# Shaping an antibody against ribosomal protein bL21

The target is bL21, a protein of the large ribosomal subunit from Wigglesworthia glossinidia brevipalpis. The site lies mostly on β-strands and mixes exposed backbone with nonpolar and charged side chains. Every structure here, and every gain, loss or lack of change, is estimated by computation rather than measured.

Target sequence: MYAIFKINGVQYKAKSGSVVCLNKISGDIGSTIEIKKIMALFNDEKIIFGQPFIKNSRIIATIKKHINGKKISIVKFSRRKHFKKITGYRQKLTNIKIIDICC

Starting antibody Fv: VH: QVQLVQSGAEVKKPGASVKVSCKASGYTSTNHLTHWVRQAPGQGLEWMGYILPSSGYIKYNEKFKGKATMTSDTSASTAYMELSSLRSDDTAVYYCARRSRSQGAIEYWGQGTTVTVSS VL: DIVMTQSPSTLSASVGDRVTITCKASQSIDDDLAWYQQKPGKAPKLLISDADILQSGVPSRFSGSGSGTEFTLTISSLQPDDFATYFCQQYYIAPLTFGQGTKLEIK

Here is the predicted structure of the unmutated complex.
């Protein structure tokens, strides 16, 4: 079974037992989170869609670790001030383990 | 360190019910699952389900739906499991447990609560 | 449900022996496998998590290996304290399931 779920405006896909890399969320390593914003559930034979979210469903997951992702260059341009600014930014990420997808 | 202390042994007649308690101390955040595991005399271990105290969400093993009812009291850091309509084959040791902070494995176990069902 | 099958069910061995206990999962569980030791009247004790991670305070004579469907627990040189029952357990998906157990007896 797969789910499409939403956290902080971003959509993710996962199945039970998988590790999913999210944009950073707060929480201690080893703690359990509930994800209630589930947009779709896929089993072997059926697809269930939410409007926008499926009622009485949730994903149970644990936080495995917080990591730093790829370095991203952010470019600013201003014609009035005749400058180009390049800054480095490293995306902060959180790995979660999907324990159960419940409906 | 996490410590789980369970209620004492119980002797019950068939048809009665029993409520086992599990009090957590130390690392007691409500966003950690409390598992229940049973062991019949001379038998292996059976996972009964878990409760997430922060939301009250419960996952039951299908085998124990209708037999077991899990609840929690977050203000007392205590989880409960009630067994209804007791039969002699409900005689077992019942454990509460919590997983490791660093891995998914269950690490912290209560001392166990022996429930004996006899005529 | 994922069925966990241990072998052997009973193992007789002497102090100083190397013993190996196996656990087979009915489907892949990656490395989400724990090994427990249990003595009579006591709660289970976690020995190995994630198939091969030795827990703090567990003697180094214990080791775990495997991934996917086949896993082993090895005790390199048996000590008197090691005679107990051993269980594997998967935590890949609910329902969580245990092996039937392996009783390790003194020969």
């Amino acid at each position: 079974m797969y789910a499409i779920f939403k956290i902080n405006g971003v959509q993710y896909k996962a199945k039970s037992g998988s590790v999913v890399c999210l944009n950073k969320i707060s929480g201690d390593i080893g703690s359990t989170i509930e994800i209630k914003k589930i947009m779709a559930l896929f089993n072997d034979e059926k697809i269930i869609f939410g409007q926008p979210f499926i009622k009485n469903s949730r994903i149970i997951a644990t936080i495995k670790k917080h990591i730093n992702g790829k370095k991203i260059s952010i470019v600013k341009f201003s014609r009035r001030k005749h400058f180009k600014k390049i800054t480095g930014y490293r995306q902060k990420l959180t790995n979660i383990k999907i324990i159960d997808i419940c409906c | 360190q996490v410590q789980l202390v369970q209620s004492g042994a119980e002797v019950k007649k068939p048809g009665a019910s029993v409520k086992v308690s599990c009090k957590a101390s130390g690392y007691t955040s409500t966003n950690h699952l409390t598992h229940w595991v049973r062991q019949a005399p001379g038998q292996g271990l059976e996972w009964m389900g878990y409760i997430l105290p922060s939301s009250g969400y419960i996952k039951y093993n299908e085998k124990f739906k209708g037999k077991a009812t899990m609840t929690s009291d977050t203000s007392a850091s205590t989880a409960y499991m009630e067994l209804s309509s007791l039969r002699s084959d409900d005689t077992a040791v019942y454990y509460c447990a919590r997983r490791s902070r660093s891995q998914g494995a269950i690490e912290y176990w209560g001392q166990g609560t022996t429930v004996t069902v006899s005529s | 449900d994922i069925v966990m099958t241990q072998s052997p069910s009973t193992l007789s061995a002497s102090v100083g022996d190397r013993v190996t206990i196996t656990c087979k999962a009915s489907q892949s569980i990656d490395d989400d496998l724990a090994w427990y030791q249990q003595k009579p009247g006591k709660a289970p004790k976690l020995l190995i998590s994630d198939a091969d991670i030795l827990q703090s305070g567990v003697p180094s004579r214990f080791s775990g290996s495997g991934s996917g469907t086949e896993f082993t627990l090895t005790i390199s040189s048996l000590q008197p304290d090691d005679f107990a029952t051993y269980f594997c357990q998967q935590y890949y998906i609910a329902p969580l399931t245990f092996g039937q157990g392996t009783k390790l007896e003194i020969k």

Antibody residues carry HC (heavy chain) or LC (light chain), and unprefixed residues are the target's. Numbering is sequential along each chain. The starting Fv serves as the current lead until a mutant improves on it.

## 1. HC p.Leu52Asn + HC p.Arg99Trp

This mutant is predicted to bind far more weakly and is dropped. In the current lead, HC Leu52 (CDR-H2) rests against Thr32 and Glu34, and HC Arg99 (CDR-H3) against Thr62. The mutant cannot be placed reliably, so lost nonpolar contact and excess bulk are only possible explanations.

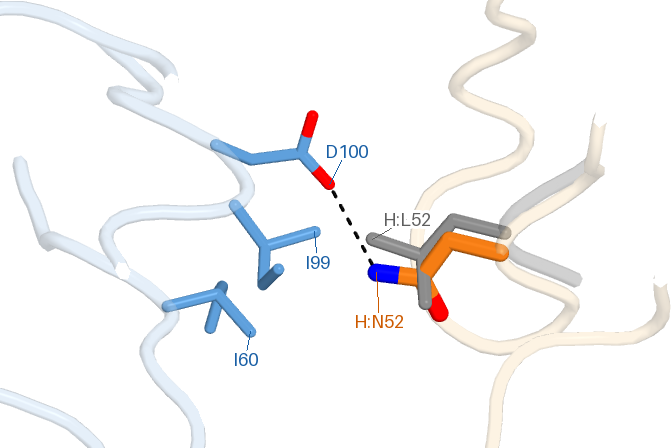
HC p.Leu52Asn appears near Ile60, Ile99 and Asp100, with the old binder overlaid on the new pose (old side chain gray, new orange, target blue). The close-ups each come from a single predicted structure, whose polar contacts are dashed; the text goes by what most predictions agree on, which may be fewer bonds.

## 2. HC p.Asn31Asp + HC p.Tyr57Ser

The predicted effect is neutral, so the current lead stays. HC Asp31 (CDR-H1) keeps the backbone hydrogen bond to Thr32. In CDR-H2, HC Tyr57 lies across Arg58, Ile60 and Cys102, whereas serine hydrogen-bonds to Glu34 and Arg58. HC Leu33 and HC Tyr50 now meet Ile60, perhaps compensating for the missing ring.

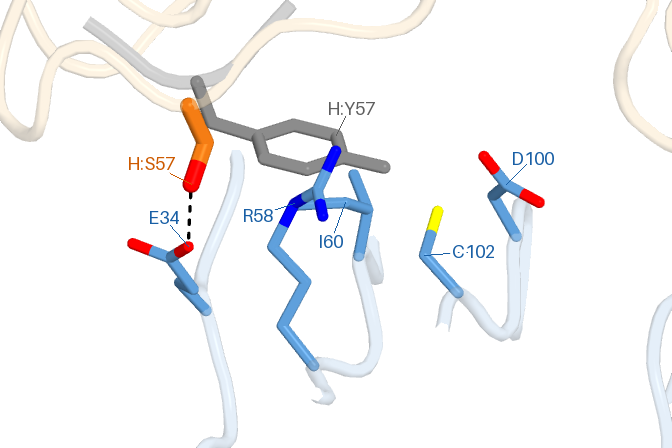
HC p.Tyr57Ser is shown with Glu34, Arg58, Ile60 and Cys102.

## 3. HC p.Gly104Asp + LC p.Asp30Arg

Together these are predicted to strengthen binding, and the mutant becomes the current lead. Neither original residue has a steady target contact. Now HC Asp104 (CDR-H3) forms salt bridges with Lys64 and Lys97, and LC Arg30 (CDR-L1) hydrogen-bonds to the Gly17 backbone. These gains apparently outweigh a lost backbone bond between HC Arg101 and Gly30, though neither mutation can be credited alone.

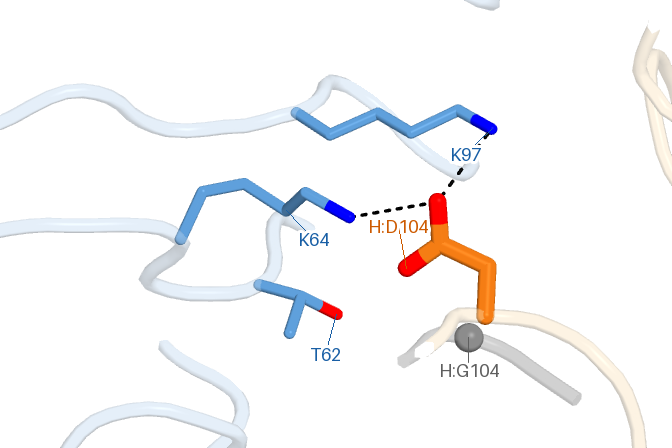
HC p.Gly104Asp is shown with Thr62, Lys64 and Lys97.

## 4. HC p.Arg101Leu + LC p.Arg30Glu

This pair is expected to hurt and is discarded. HC position 101 (CDR-H3) only grazes Ile29 and Gly30 with either side chain. LC Glu30 loses the Gly17 bond, plausibly because a carboxylate cannot donate hydrogen bonds as arginine does.

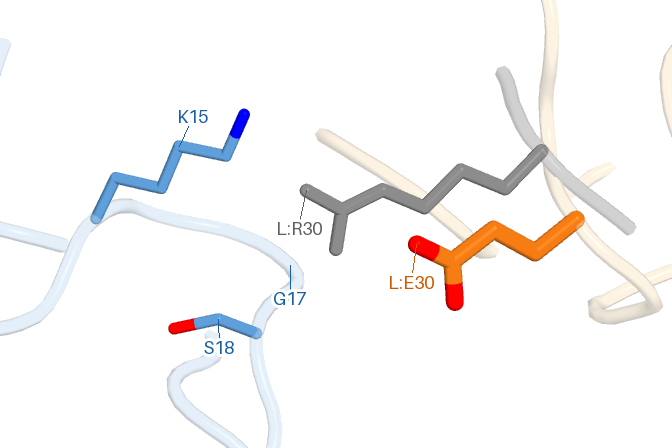
LC p.Arg30Glu is shown with Lys15, Gly17 and Ser18.

## 5. HC p.Leu52Tyr + LC p.Ala94Leu

The mutant is predicted to bind more tightly, and both mutations are kept. HC Tyr52 preserves leucine's contacts with Thr32 and Glu34 and adds a hydrogen bond to the Thr32 backbone. LC Leu94 (CDR-L3) reaches Ile99 and Asp100, where alanine has no lasting contact. The larger side chains seem to fill the interface better, although HC Asp104 loses its Lys97 salt bridge.

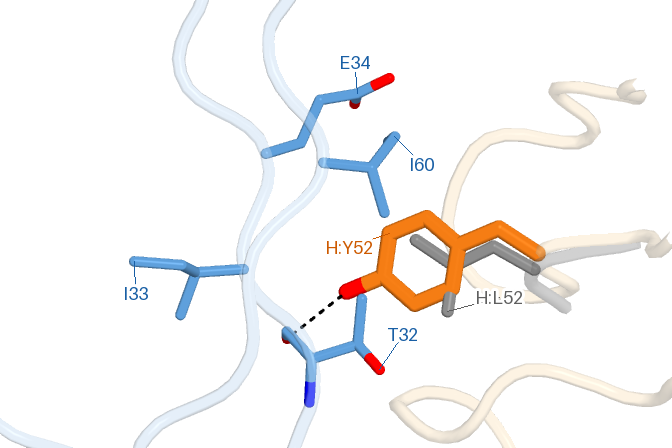
HC p.Leu52Tyr is shown with Thr32, Ile33, Glu34 and Ile60.

## 6. HC p.Asp104Tyr + LC p.Leu94Met

Here the predicted effect is negative, and the current lead stands. HC Tyr104 leans on Thr62, Lys64 and Lys97 but gives up the Lys64 salt bridge, suggesting that charge suits this basic patch better than bulk. LC Met94 touches Asp100 but not Ile99, which may also contribute.

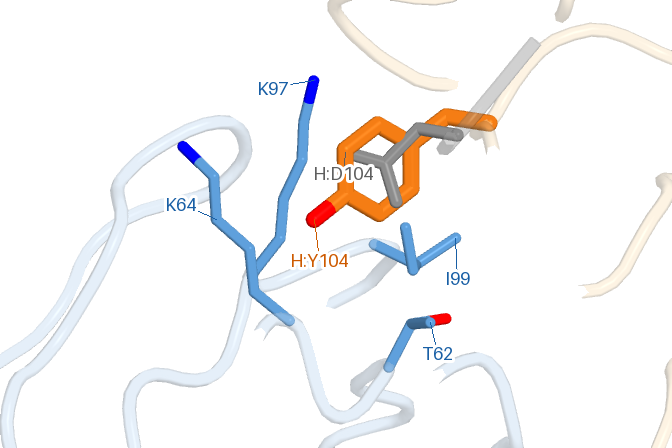
HC p.Asp104Tyr is shown with Thr62, Lys64, Lys97 and Ile99.

## 7. HC p.His32Tyr + HC p.Arg101Gly

These mutations are expected to help slightly and are carried forward. HC His32 (CDR-H1) hydrogen-bonds to the Gly30 backbone and touches Ser31, while tyrosine simply rests on Gly30. HC Gly101, like arginine, only brushes Ile29 and Gly30. The contacts do not explain the small gain.

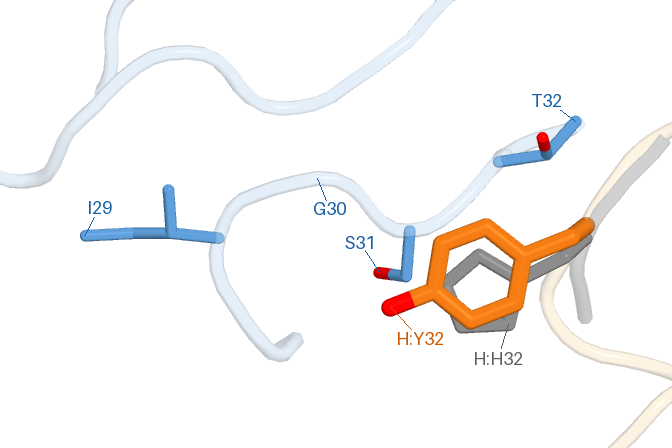
HC p.His32Tyr is shown with Ile29, Gly30, Ser31 and Thr32.

## 8. HC p.Thr34Tyr + HC p.Glu107Ala

The pair is predicted to weaken binding and is set aside. Neither position, in CDR-H1 and CDR-H3 respectively, steadily contacts the target before or after. The effect may be indirect: HC Asn31 loses its contact with Ser31, HC Tyr52 its contact with Glu34, and HC Arg99 its hydrogen bond to Thr62.

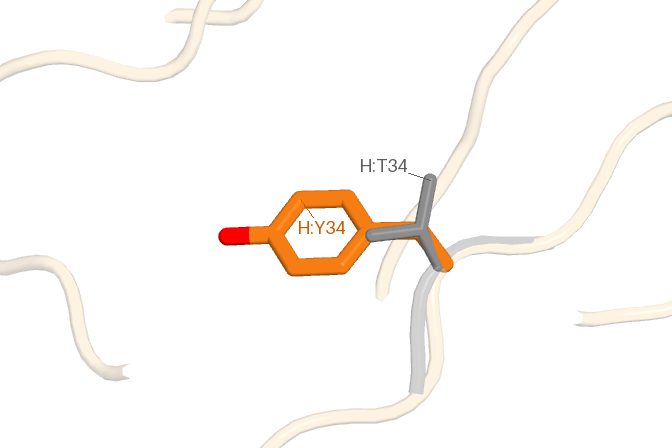
HC p.Thr34Tyr is shown with no target residue close enough to draw.

## 9. HC p.Leu33Gln + HC p.Ser55Arg

The predicted effect is strongly negative, so neither mutation is kept. HC Leu33 (CDR-H1) sits against Thr32 and Ile60, and HC Ser55 (CDR-H2) hydrogen-bonds to Glu34. No trustworthy arrangement emerges for the mutant. Polar glutamine may suit Ile60 poorly, or arginine may be too long for serine's place.

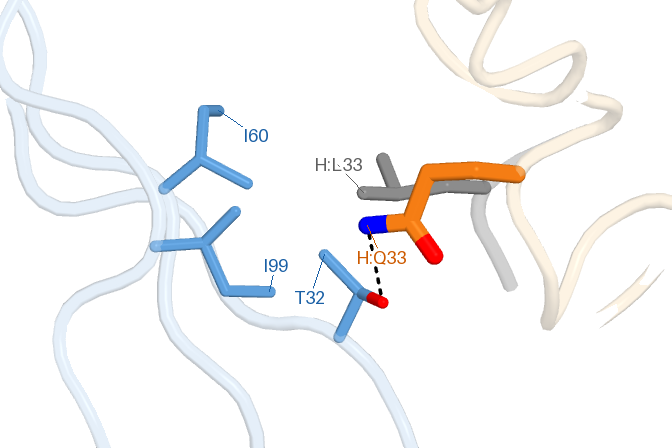
HC p.Leu33Gln is shown with Thr32, Ile60 and Ile99.

## 10. HC p.Thr34Tyr + LC p.Tyr91His

This mutant is predicted to bind more weakly than the current lead, which stays. LC His91 (CDR-L3) still hydrogen-bonds through its backbone to Lys97, and HC Tyr34 makes no steady contact. The losses seen in mutant 8 recur, suggesting that the shared bulky tyrosine disturbs the neighboring loops.

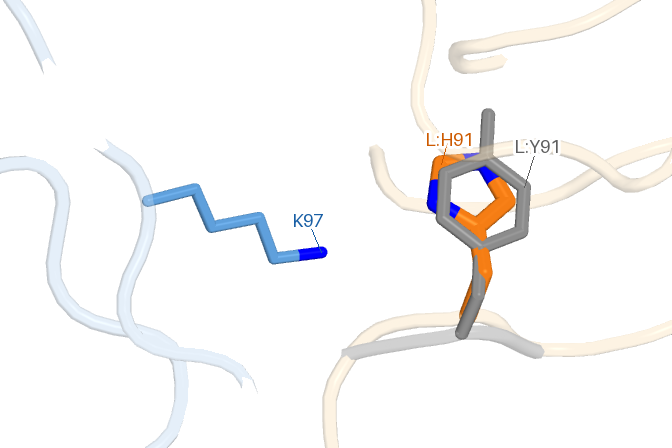
LC p.Tyr91His is shown with Lys97.

## 11. HC p.Arg99Asn + HC p.Gly101Phe

These CDR-H3 mutations are expected to hurt slightly and are dropped. HC Asn99 keeps arginine's hydrogen bond to the Gly30 backbone but no longer rests against that residue or bonds to Thr62. New hydrogen bonds, from the HC Phe101 backbone to Gly30 and from HC Gln103 to Lys64, may partly offset the shorter reach.

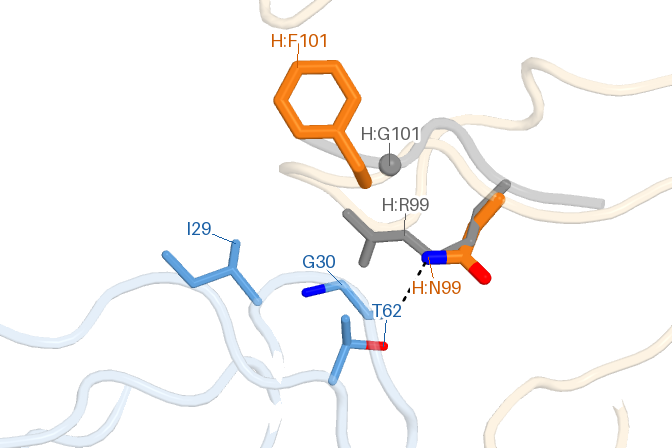
HC p.Arg99Asn + HC p.Gly101Phe is shown with Ile29, Gly30 and Thr62.

## 12. HC p.Tyr32Gln + HC p.Arg99Leu

This combination is predicted to weaken binding greatly and is rejected. HC Gln32 only skims the stretch around Gly30 where tyrosine rests. HC Leu99, with no side-chain donor, loses the hydrogen bonds to Gly30 and Thr62. Loosening both holds near Gly30 may explain the size of the drop.

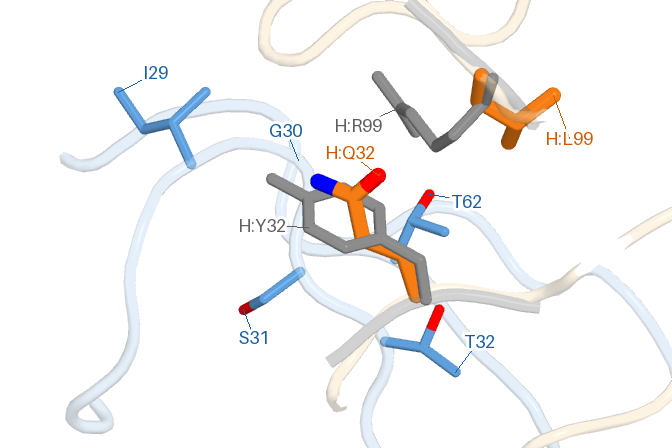
HC p.Tyr32Gln + HC p.Arg99Leu is shown with Gly30, Ser31, Thr32 and Thr62.

## 13. LC p.Arg30His + LC p.Tyr91Asp

The mutant is predicted to bind far more weakly, leaving the current lead in place. LC His30 loses the Gly17 bond but also removes arginine's like-charge approach to Lys97. LC Asp91 keeps its backbone bond to Lys97 and adds a salt bridge. That attraction apparently cannot repay the loss of arginine, the aromatic ring, or contacts made by HC Asn31 and HC Tyr52.

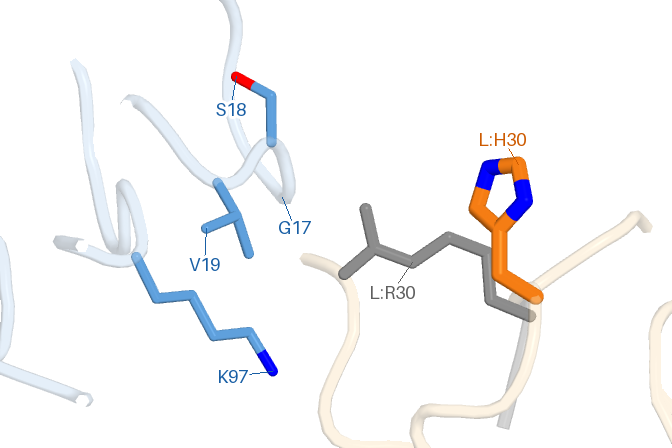
LC p.Arg30His is shown with Gly17, Ser18, Val19 and Lys97.

## 14. HC p.Asn31Asp + LC p.Arg30Lys

Predicted binding is essentially unchanged, and neither mutation is adopted. HC Asp31 keeps asparagine's contacts with Ser31 and Thr32, though it lies near the like-charged Asp28. LC Lys30 loses both the Gly17 bond and the close approach to Lys97, hinting that positive charge here matters more than that particular bond.

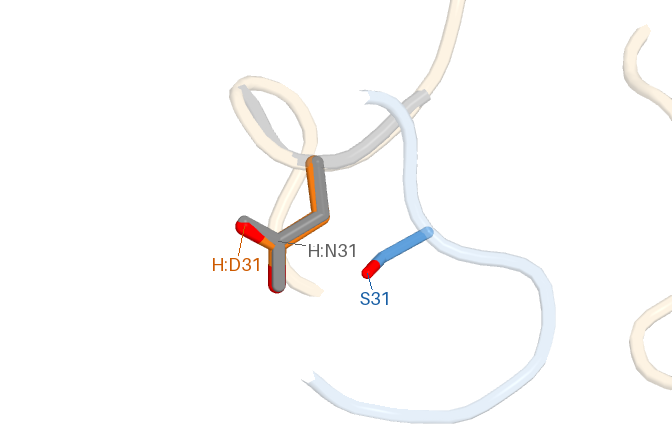
HC p.Asn31Asp is shown with Ser31.

## What the target wants

The best design is mutant 7, predicted to bind far more tightly than the start, with a confidently modelled interface. It carries HC p.His32Tyr + HC p.Leu52Tyr + HC p.Arg101Gly + HC p.Gly104Asp + LC p.Asp30Arg + LC p.Ala94Leu.

Final sequence: VH: QVQLVQSGAEVKKPGASVKVSCKASGYTSTNYLTHWVRQAPGQGLEWMGYIYPSSGYIKYNEKFKGKATMTSDTSASTAYMELSSLRSDDTAVYYCARRSGSQDAIEYWGQGTTVTVSS VL: DIVMTQSPSTLSASVGDRVTITCKASQSIRDDLAWYQQKPGKAPKLLISDADILQSGVPSRFSGSGSGTEFTLTISSLQPDDFATYFCQQYYILPLTFGQGTKLEIK

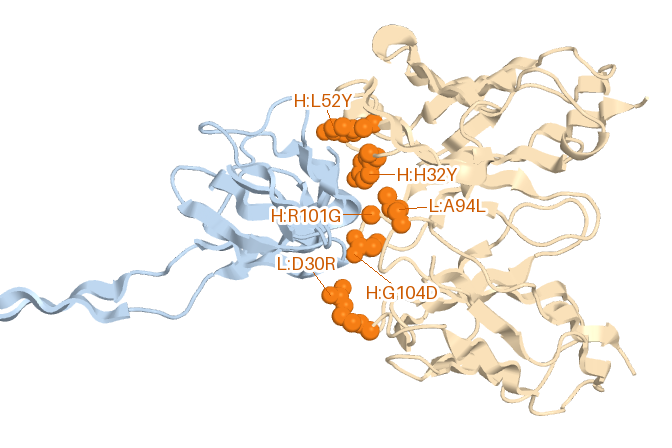
The final complex has the target in pale blue, the binder in pale orange and the changed side chains as orange spheres.

Because the mutations come in pairs, preferences at single positions are inferences. Along Gly30 to Glu34, the predictions favor backbone pairing by HC Asn31, tyrosines at HC 32 and HC 52, nonpolar HC Leu33 and small, polar HC Ser55. They also favor a long hydrogen-bond donor, HC Arg99, spanning Gly30 and Thr62, an acid at HC 104 facing Lys64, a basic residue at LC 30 and leucine at LC 94. The salt bridges from HC Lys59 to Asp100 and from LC Asp32 to Lys97 persist but are untested.

The predictions disfavor bulky tyrosine at HC 34 or HC 104, hydrophobic replacements at HC 99 and acids at LC 30. Asparagine at HC 52, glutamine at HC 32 or HC 33, arginine at HC 55 and aspartate at LC 91 also warrant caution, since each appears in a mutant with a large predicted loss.